The target was a leucine-rich repeat domain-containing protein from Acholeplasmataceae.

Target sequence: MGLKYKATKDGITITGYDGKIIDLVIPDAIDGIPVVAIDDHAFKYCYSLKSIKFPNSITKIGNYAFFFCLDLEEIKLPMNLKSVGDYAFMNVSKVEYIVIPKSVEDVGVYSFAFHSIYGIMKKIFLERKRVPKGWKSWHFDNVFVYLKDRWEYDENGIPVVKWMNEEEAYSFLEENKRL

Starting binder sequence: MKKLTKEQEEVIKKLIELLEDKDSEQIRGMAEKAKNSKGSESFEVVFHALIGIAHERGEKVPPSVTMDDLAEYLEDYPKIKKLFKELVRLIKED

Predicted structure:
């Protein structure tokens, strides 16, 4: 059994995986107990991980949870997610975009930070029409950020920009650094 | 995927060898991934490994760090710092 976990008073927290994992589907419950969190460091440096499916029961993704998951290609955050820890998705370098559900209330330091040697900017699509108070611009540094009125899902569920080009989105984040 | 010059590849190879000697299994894992990668992907993995060793020393490497600035976070690794600065120079002259 490769998936590692612990039971807490709030439910099951995933703590990691024993061995090499490429494609992971996290179950919505273990022994009838809902999976509610990904622990701090759970998949830190998990270089082989290419895809992960989250159950919608997850409300928390811990600090460094997917830090340096260099091969991760796609991230669909669970719709009931409340918090994302510090550095949680730092350098998930193959991911091209992330949609942040409106349920998310707390975003940590550099949670969605991406170093790109060759200047390819990632896209962050917020399901909110405004950046929540307390979110700092450097949580989203070096990315294009689109508020909900600037994008929509296409027929395949892929976010697409409605009328704002990437250069205009780039400027939005720079101005928000002074909030 | 951009091809690297032979000089760039040789410096990357030397960087990988130094990373293979680190005590951290996670950093050695990145070295192995870089060794098995081709062209610019190998360099990208090395770049991330250098950020990783800085984080293990407690450095707070900002997301906006560039290849020009990363060397500032490698003071405790003078051989790596020197080789990385050489690699950056070779890339900019190309």
């Amino acid at each position: 059994m490769g998936l590692k976990y612990k039971a807490t008073k709030d439910g099951i927290t995933i703590t990691g995986y024993d061995g090499k994992i490429i494609d992971l589907v996290i179950p919505d419950a273990i022994d009838g107990i809902p999976v509610v969190a990904i622990d701090d460091h759970a998949f830190k440096y998990c270089y082989s991980l290419k895809s992960i499916k989250f159950p919608n029961s997850i409300t928390k993704i811990g600090n460094y949870a997917f830090f340096f998951c260099l091969d991760l290609e796609e991230i669909k955050l669970p719709m009931n997610l409340k918090s994302v820890g510090d550095y949680a998705f730092m350098n998930v370098s193959k991911v091209e975009y992330i949609v942040i559900p409106k349920s998310v209330e707390d975003v940590g330091v550099y949670s969605f930070a991406f170093h790109s040697i060759y200047g390819i900017m990632k896209k962050i699509f917020l399901e909110r029409k405004r950046v929540p108070k307390g979110w700092k611009s450097w949580h989203f540094d070096n990315v294009f950020v689109y508020l909900k009125d600037r994008w929509e899902y296409d027929e395949n569920g892929i976010p697409v920009v409605k009328w704002m080009n990437e250069e205009e989105a780039y400027s939005f984040l720079e101005e928000n650094k002074r909030l | 995927m951009k091809k690297l010059t032979k000089e760039q590849e040789e410096v990357i190879k030397k960087l990988i060898e130094l990373l293979e000697d680190k005590d951290s299994e996670q950093i050695r894992g990145m070295a192995e991934k870089a060794k098995n990668s081709k062209g610019s992907e190998s360099f990208e993995v090395v770049f991330h490994a250098l950020i990783g060793i800085a984080h293990e020393r407690g450095e707070k490497v900002p997301p906006s760090v560039t290849m020009d600035d990363l060397a500032e976070y490698l003071e405790d690794y003078p051989k790596i710092k020197k080789l990385f600065k050489e690699l950056v120079r070779l890339i900019k002259e190309d």

The structures were computed and every effect on binding was predicted from them, with nothing measured.

The first mutant, Ile27Met + Phe43Met, left predicted affinity about unchanged, so the starting design remained the incumbent. In the binder, Ile27 on helix 2 had made no lasting contact, while Phe43 on helix 3 had rested against target Ile117. The mutant's placement was uncertain, leaving open whether methionine could do the same job.

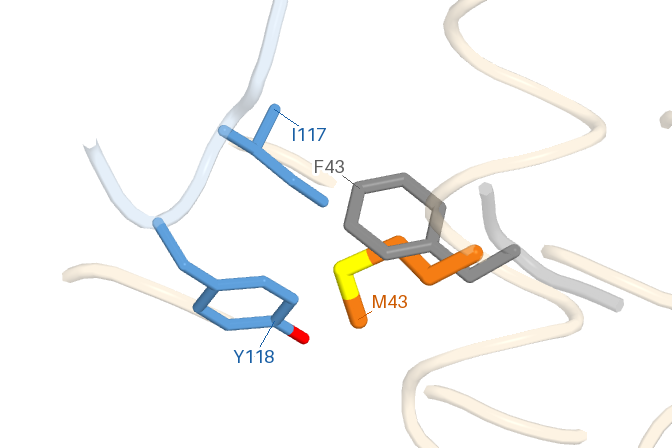
Phe43Met near target Ile117 and Tyr118, with the old side chain gray, the new one orange and target residues blue. The close-ups each come from a single predicted structure, whose polar contacts are dashed; the discussion ignores those that don't recur across predictions.

Met30Gln + Phe47Leu + Glu56Arg was disfavored by the calculation. Binder Met30 had lain against target Tyr45, Tyr47 and Phe68, binder Phe47 had met Ile117, and Glu56 had grazed Tyr45. No reliable pose emerged, but a polar amide may have suited that aromatic patch less well than methionine.

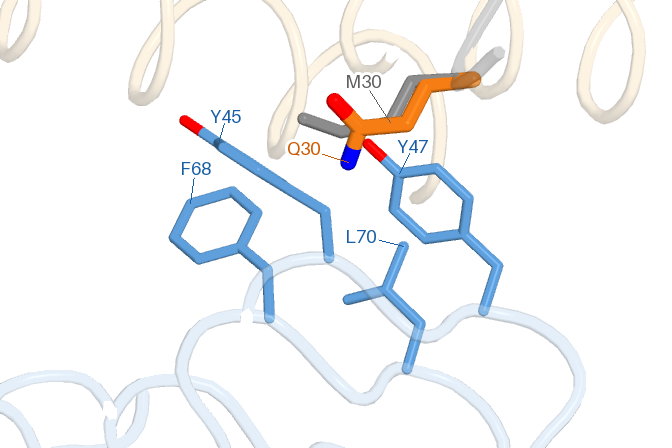
Met30Gln, overlaid on the earlier pose, with target Tyr45, Tyr47, Phe68 and Leu70.

With Glu44Phe + Ala49Lys + Pro62Ile, predicted affinity decreased. Binder Glu44 had touched target Ile117, Ala49 had no regular partner, and the backbone of Pro62, in the loop after helix 3, had hydrogen-bonded to target His115. Without a dependable model of the mutant, the contacts could not explain the loss.

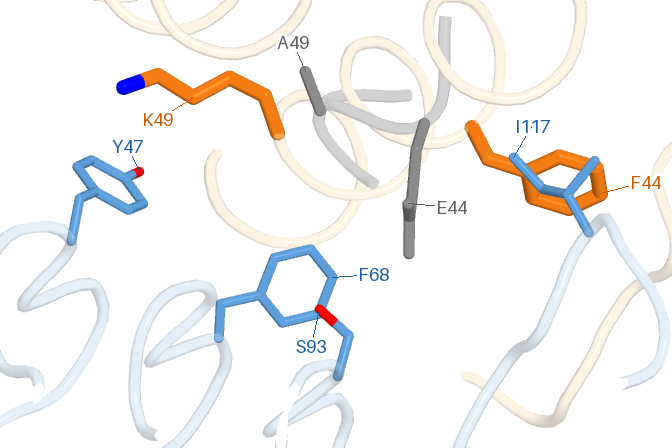
Glu44Phe + Ala49Lys, overlaid on the earlier pose, with target Tyr47, Phe68, Ser93 and Ile117.

Gln26Tyr + Val45Phe + Pro63Phe lowered predicted affinity. Binder Gln26 had engaged target Tyr45 and Tyr47, Val45 had brushed Leu70, and Pro63 had met Tyr110, Ala113 and His115. The bulky new rings may have been hard to accommodate, though the mutant's position was too uncertain to tell.

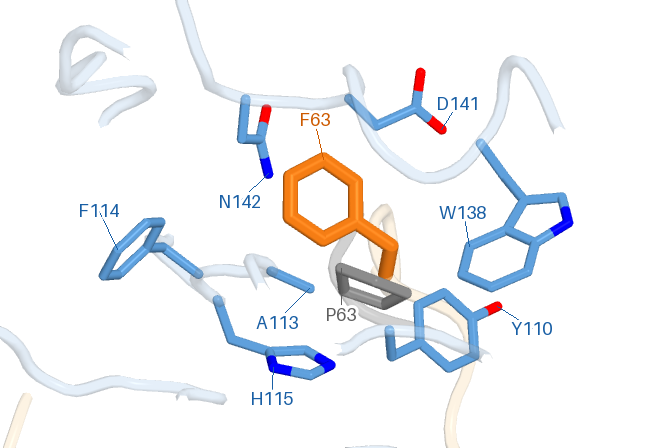
Pro63Phe among target Tyr110, Ala113, Phe114, His115 and Asp141.

Gln26Leu + Ile51Asp was disfavored. Besides altering Gln26, it replaced a helix 3 isoleucine that had packed against target Phe68 and His115. Burying a carboxylate there would plausibly be costly, but no trustworthy pose was available to check this.

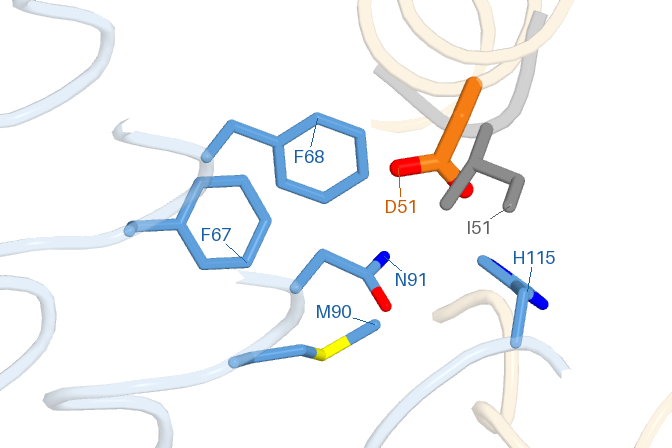
Ile51Asp with target Phe67, Phe68, Met90, Asn91 and His115.

For Phe43Asp + His48Glu + Ile51Met, predicted affinity fell. All three sites lay on binder helix 3, where His48 had sat against target Phe68, Leu70 and Asn91. The mutant could not be placed reliably, perhaps because its new acids suited the largely nonpolar surface poorly.

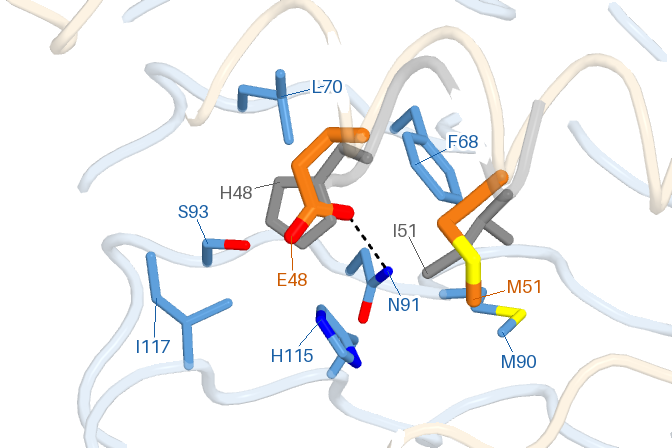
His48Glu + Ile51Met with target Phe68, Leu70, Asn91 and His115.

Phe47Tyr + His55Arg increased predicted affinity and became the incumbent. Binder Tyr47 kept the contact with target Ile117, while Arg55, like the histidine before it, only skimmed target Phe67 and Tyr87, now also brushing Tyr64. Elsewhere, binder Met30 reached target Leu70 and the Val61 backbone bonded to His115, although binder Ile51 left Phe68 and Val65 left His115. These mixed changes gave no clear reason for the gain.

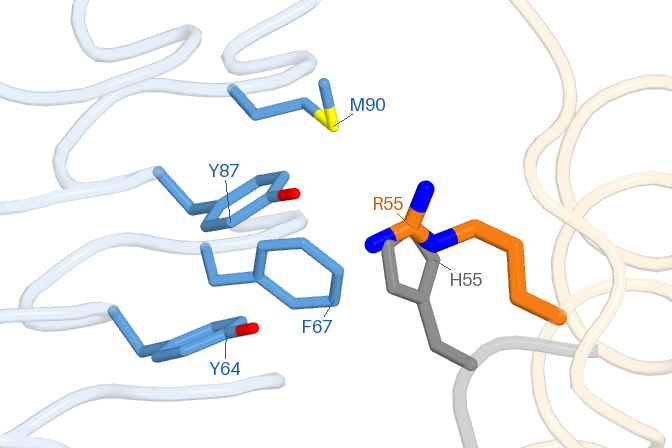
His55Arg with target Tyr64, Phe67, Tyr87 and Met90.

Met30Leu + Arg55Phe + Pro63Ala was strongly favored by the calculation and carried forward. Binder Leu30 held on to target Tyr47 and Phe68 but gave up Leu70. Where arginine had hardly made contact, Phe55 settled against target Phe67, Tyr87, Met90 and His115, a ring-rich surface suited to an aromatic side chain. In the binder loop, Ala63 left target Tyr110, added Phe114 and His115 to its contacts with Ala113 and Asp141, and formed a backbone hydrogen bond to Asp141. Unlike proline, alanine has a backbone NH to donate. Binder Ile51 also regained target Phe68. Both the ring and the loop probably helped, though neither was tested alone.

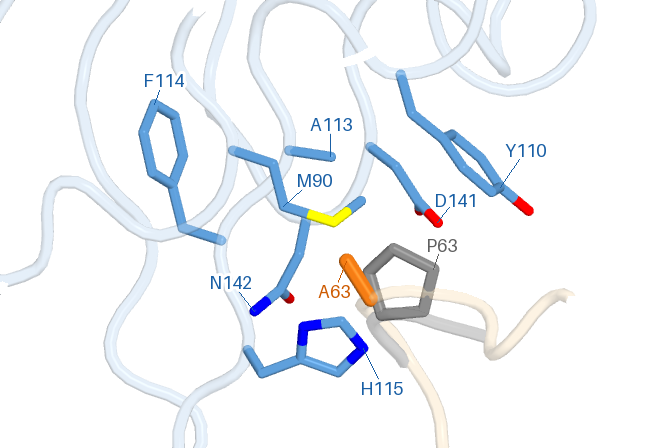
Pro63Ala with target Tyr110, Ala113, Phe114, His115 and Asp141.

Glu41Asp + His48Leu + Val61Ile decreased predicted affinity. Binder Glu41 had formed a salt bridge with target Lys94, despite the like charge of nearby Asp71, and the shorter aspartate lost it. Leu48 preserved histidine's packing but could not hydrogen-bond to the backbone of target His115, and Ile61 lost its own backbone bond to that residue. Any of these polar losses could have mattered.

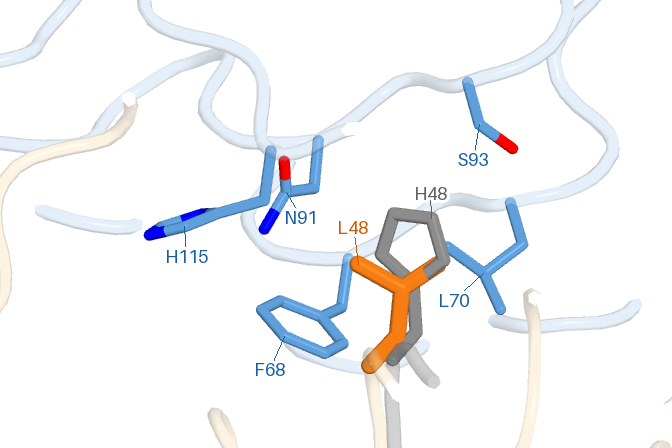
His48Leu with target Phe68, Leu70, Asn91, Ser93 and His115.

Gln26Asp + Lys92Arg was disfavored. Binder Asp26 still touched target Tyr45 but lacked the backbone hydrogen bond to target Tyr47, while position 92 on helix 5 stayed out of contact. Some packing was gained elsewhere, so the missing bond or the new charge at 26 seemed the likelier cause.

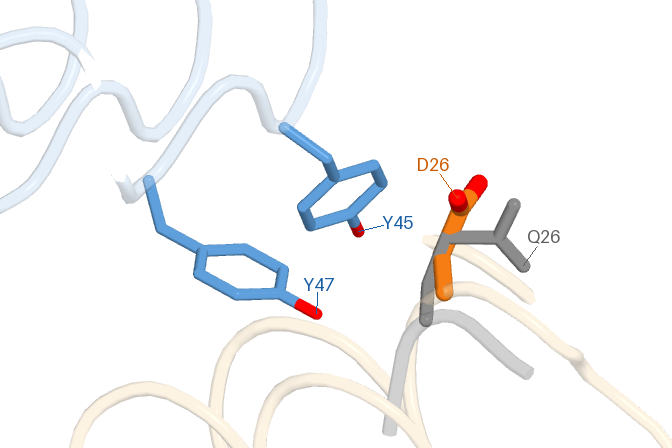
Gln26Asp beside target Tyr45 and Tyr47.

With Phe43Leu + Glu44Gln, predicted affinity rose, giving a new incumbent. Both original residues had leaned on target Ile117. Leu43 now reached Tyr118 as well, and Gln44 hydrogen-bonded to the Ile117 backbone. Binder Tyr47 gained target Ser116, and Met67 on binder helix 4 gained Ile117. A branched aliphatic group and a neutral amide, able to both donate and accept hydrogen bonds, apparently fitted this target loop better as a pair.

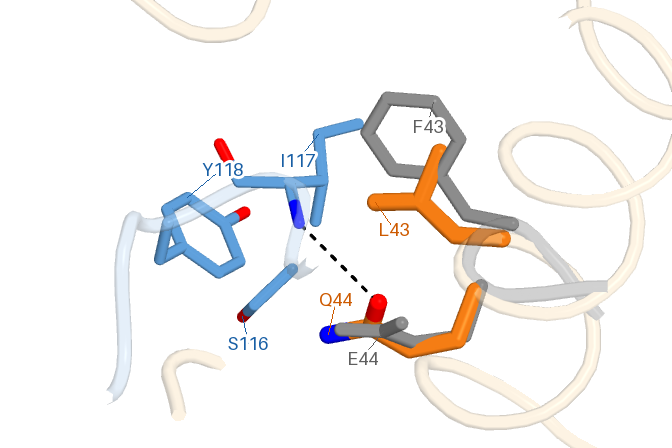
Phe43Leu + Glu44Gln with target Ser116, Ile117 and Tyr118.

Glu41Ala + Tyr47Phe + Met67Phe reduced predicted affinity. The new phenylalanines kept their predecessors' contacts, and Phe47 added target His115. However, Ala41 could not pair with target Lys94, binder Leu43 slipped off Tyr118, and Gln44 lost its bond to Ile117. The missing salt bridge was again a suspect, though not the only one.

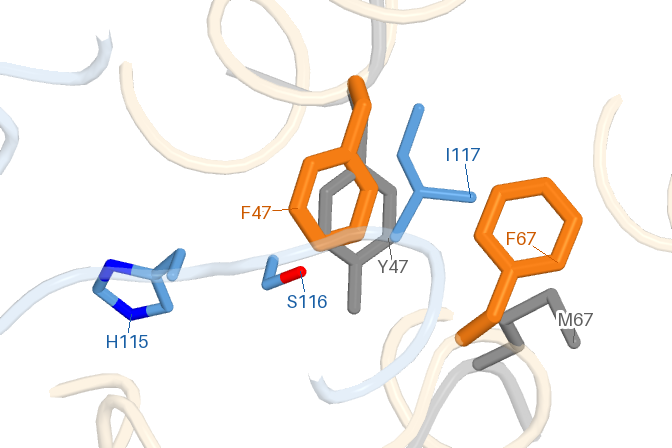
Tyr47Phe + Met67Phe with target His115, Ser116 and Ile117.

Gly29Tyr + His48Ser + Ala63Thr was strongly disfavored. Binder Tyr29 gained packing against target Tyr47, but the small Ser48 retained only Leu70, losing Asn91 and the bond to His115. Thr63 traded all of alanine's contacts for target Tyr110, and the backbone bonds from binder Gln26 and Val61 disappeared. The branched threonine may have been too bulky for alanine's niche.

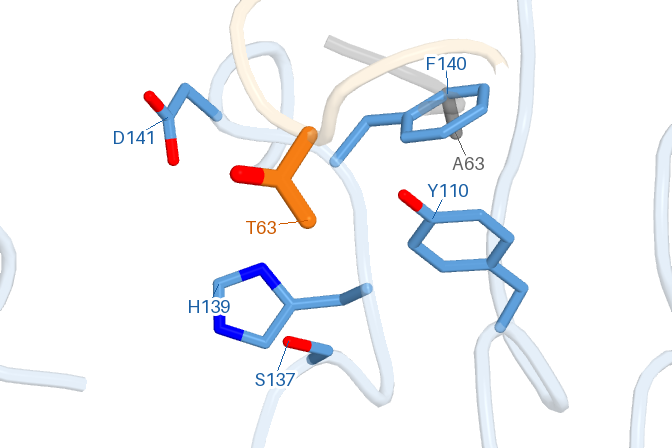
Ala63Thr, with the old binder overlaid on the new pose, near target Tyr110, His139, Phe140 and Asp141.

Ile51Met + Phe55Tyr brought a large decrease in predicted affinity. Binder Met51 kept target His115 but lost Phe68, while Tyr55 gained Phe68 at the expense of Tyr87 and His115. Binder His48 and Val61 both stopped bonding to His115, although Ala63 and Ser64 made new backbone bonds. Even conservative changes in shape seemed enough to unsettle this region.

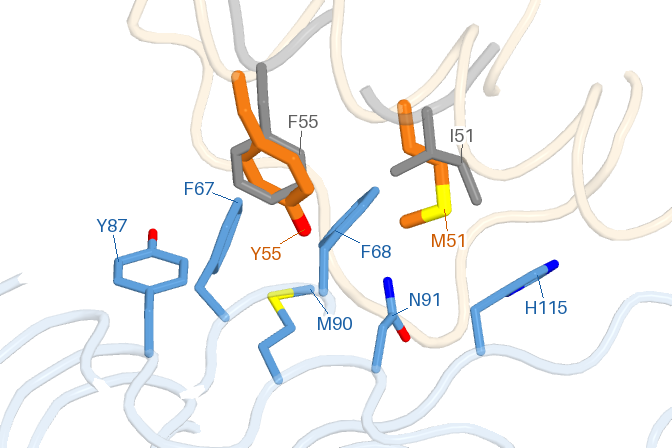
Ile51Met + Phe55Tyr with target Phe67, Phe68, Tyr87, Met90 and His115.

For Gln44Phe + Val61Arg + Ser64Arg, predicted affinity dropped sharply. Binder Phe44 exchanged glutamine's bond to target Ile117 for contact with Leu70, Ser93 and Lys94. Arg61 lay against target Tyr110, and Arg64 turned a glancing contact into a salt bridge with Asp141. These additions apparently could not offset the losses, which included the bonds from binder positions 48 and 61 to target His115.

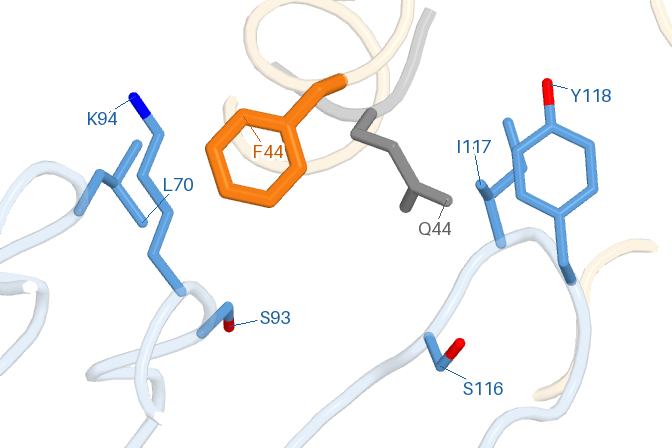
Gln44Phe with target Leu70, Ser93, Lys94 and Ile117.

Glu41Gln + Glu56Tyr + Val61Tyr was heavily disfavored by the calculation. Binder Gln41 lost the salt bridge to target Lys94, and Tyr56 found no stable partner. Tyr61 abandoned target His115 for Phe67, Tyr87 and Met90, the very contacts that binder Phe55 lost. The two rings appeared to compete for one site.

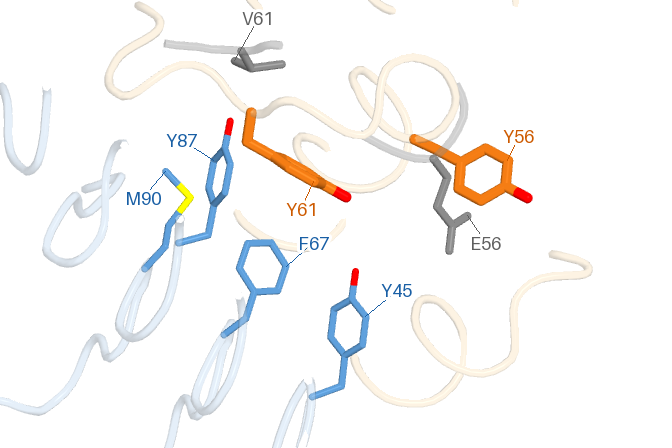
Glu56Tyr + Val61Tyr, with the old binder overlaid on the new pose, near target Tyr45, Phe67, Tyr87 and Met90.

His48Leu + Gly52Met + Met67Phe raised predicted affinity and replaced the incumbent. Binder Gly52 had scarcely reached target Phe68, whereas Met52 spread across target Tyr45, Phe67 and Phe68. Leu48 kept target Leu70 and Asn91 without the His115 bond, and binder Phe67 stayed on Ile117. Binder Tyr47 also gained His115, and Pro62 gained Tyr110. Since His48Leu and Met67Phe had each appeared in a disfavored mutant, a flexible methionine filling space beside aromatic rings was the most plausible contributor, but no mutant isolated it.

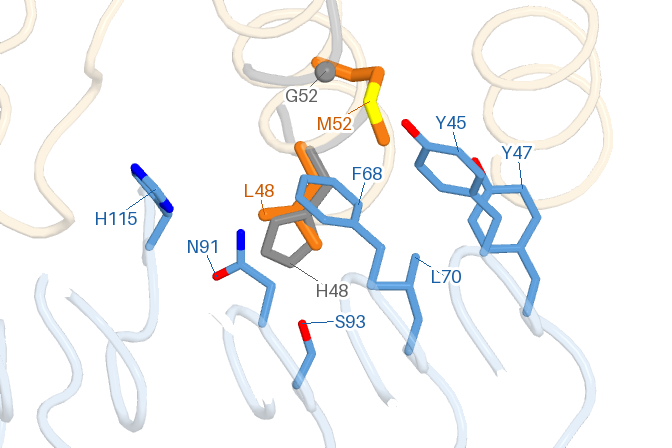
His48Leu + Gly52Met with target Tyr45, Phe68, Leu70, Asn91 and His115.

That mutant was the best overall, with a confidently modeled interface and predicted affinity far above that of the start. It carried Met30Leu + Phe43Leu + Glu44Gln + Phe47Tyr + His48Leu + Gly52Met + His55Phe + Pro63Ala + Met67Phe.

Final binder sequence: MKKLTKEQEEVIKKLIELLEDKDSEQIRGLAEKAKNSKGSESLQVVYLALIMIAFERGEKVPASVTFDDLAEYLEDYPKIKKLFKELVRLIKED

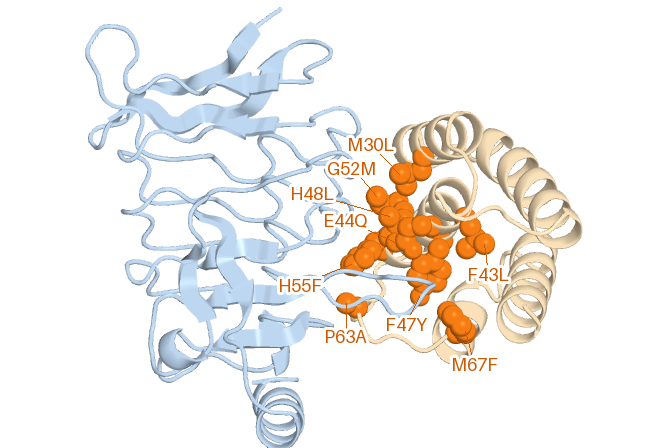
The final complex, with the target pale blue, the binder pale orange and side chains that differ from the start as orange spheres.

Although substitutions always came in groups, the predictions broadly favored nonpolar coverage of the target's loops, led by binder helix 3. On the surface spanning target Tyr45, Phe67, Phe68, Leu70, Tyr87 and His115, they favored phenylalanine at binder position 55, methionine at 52, isoleucine at 51 and leucines at 30 and 48. Around target Ile117, they favored leucine at 43, glutamine at 44 and aromatic rings at 47 and 67. The preferred designs also kept salt bridges from binder Lys33 and Glu41 to target Asp71 and Lys94, and backbone bonds from binder Gln26, Val61 and the small Ala63 to target Tyr47, His115 and Asp141, respectively. The calculations disfavored mutants that put acids at binder positions 26, 43, 48 or 51, replaced Glu41, added a hydroxyl to Phe55, or placed bulkier side chains at 44, 61 or 63.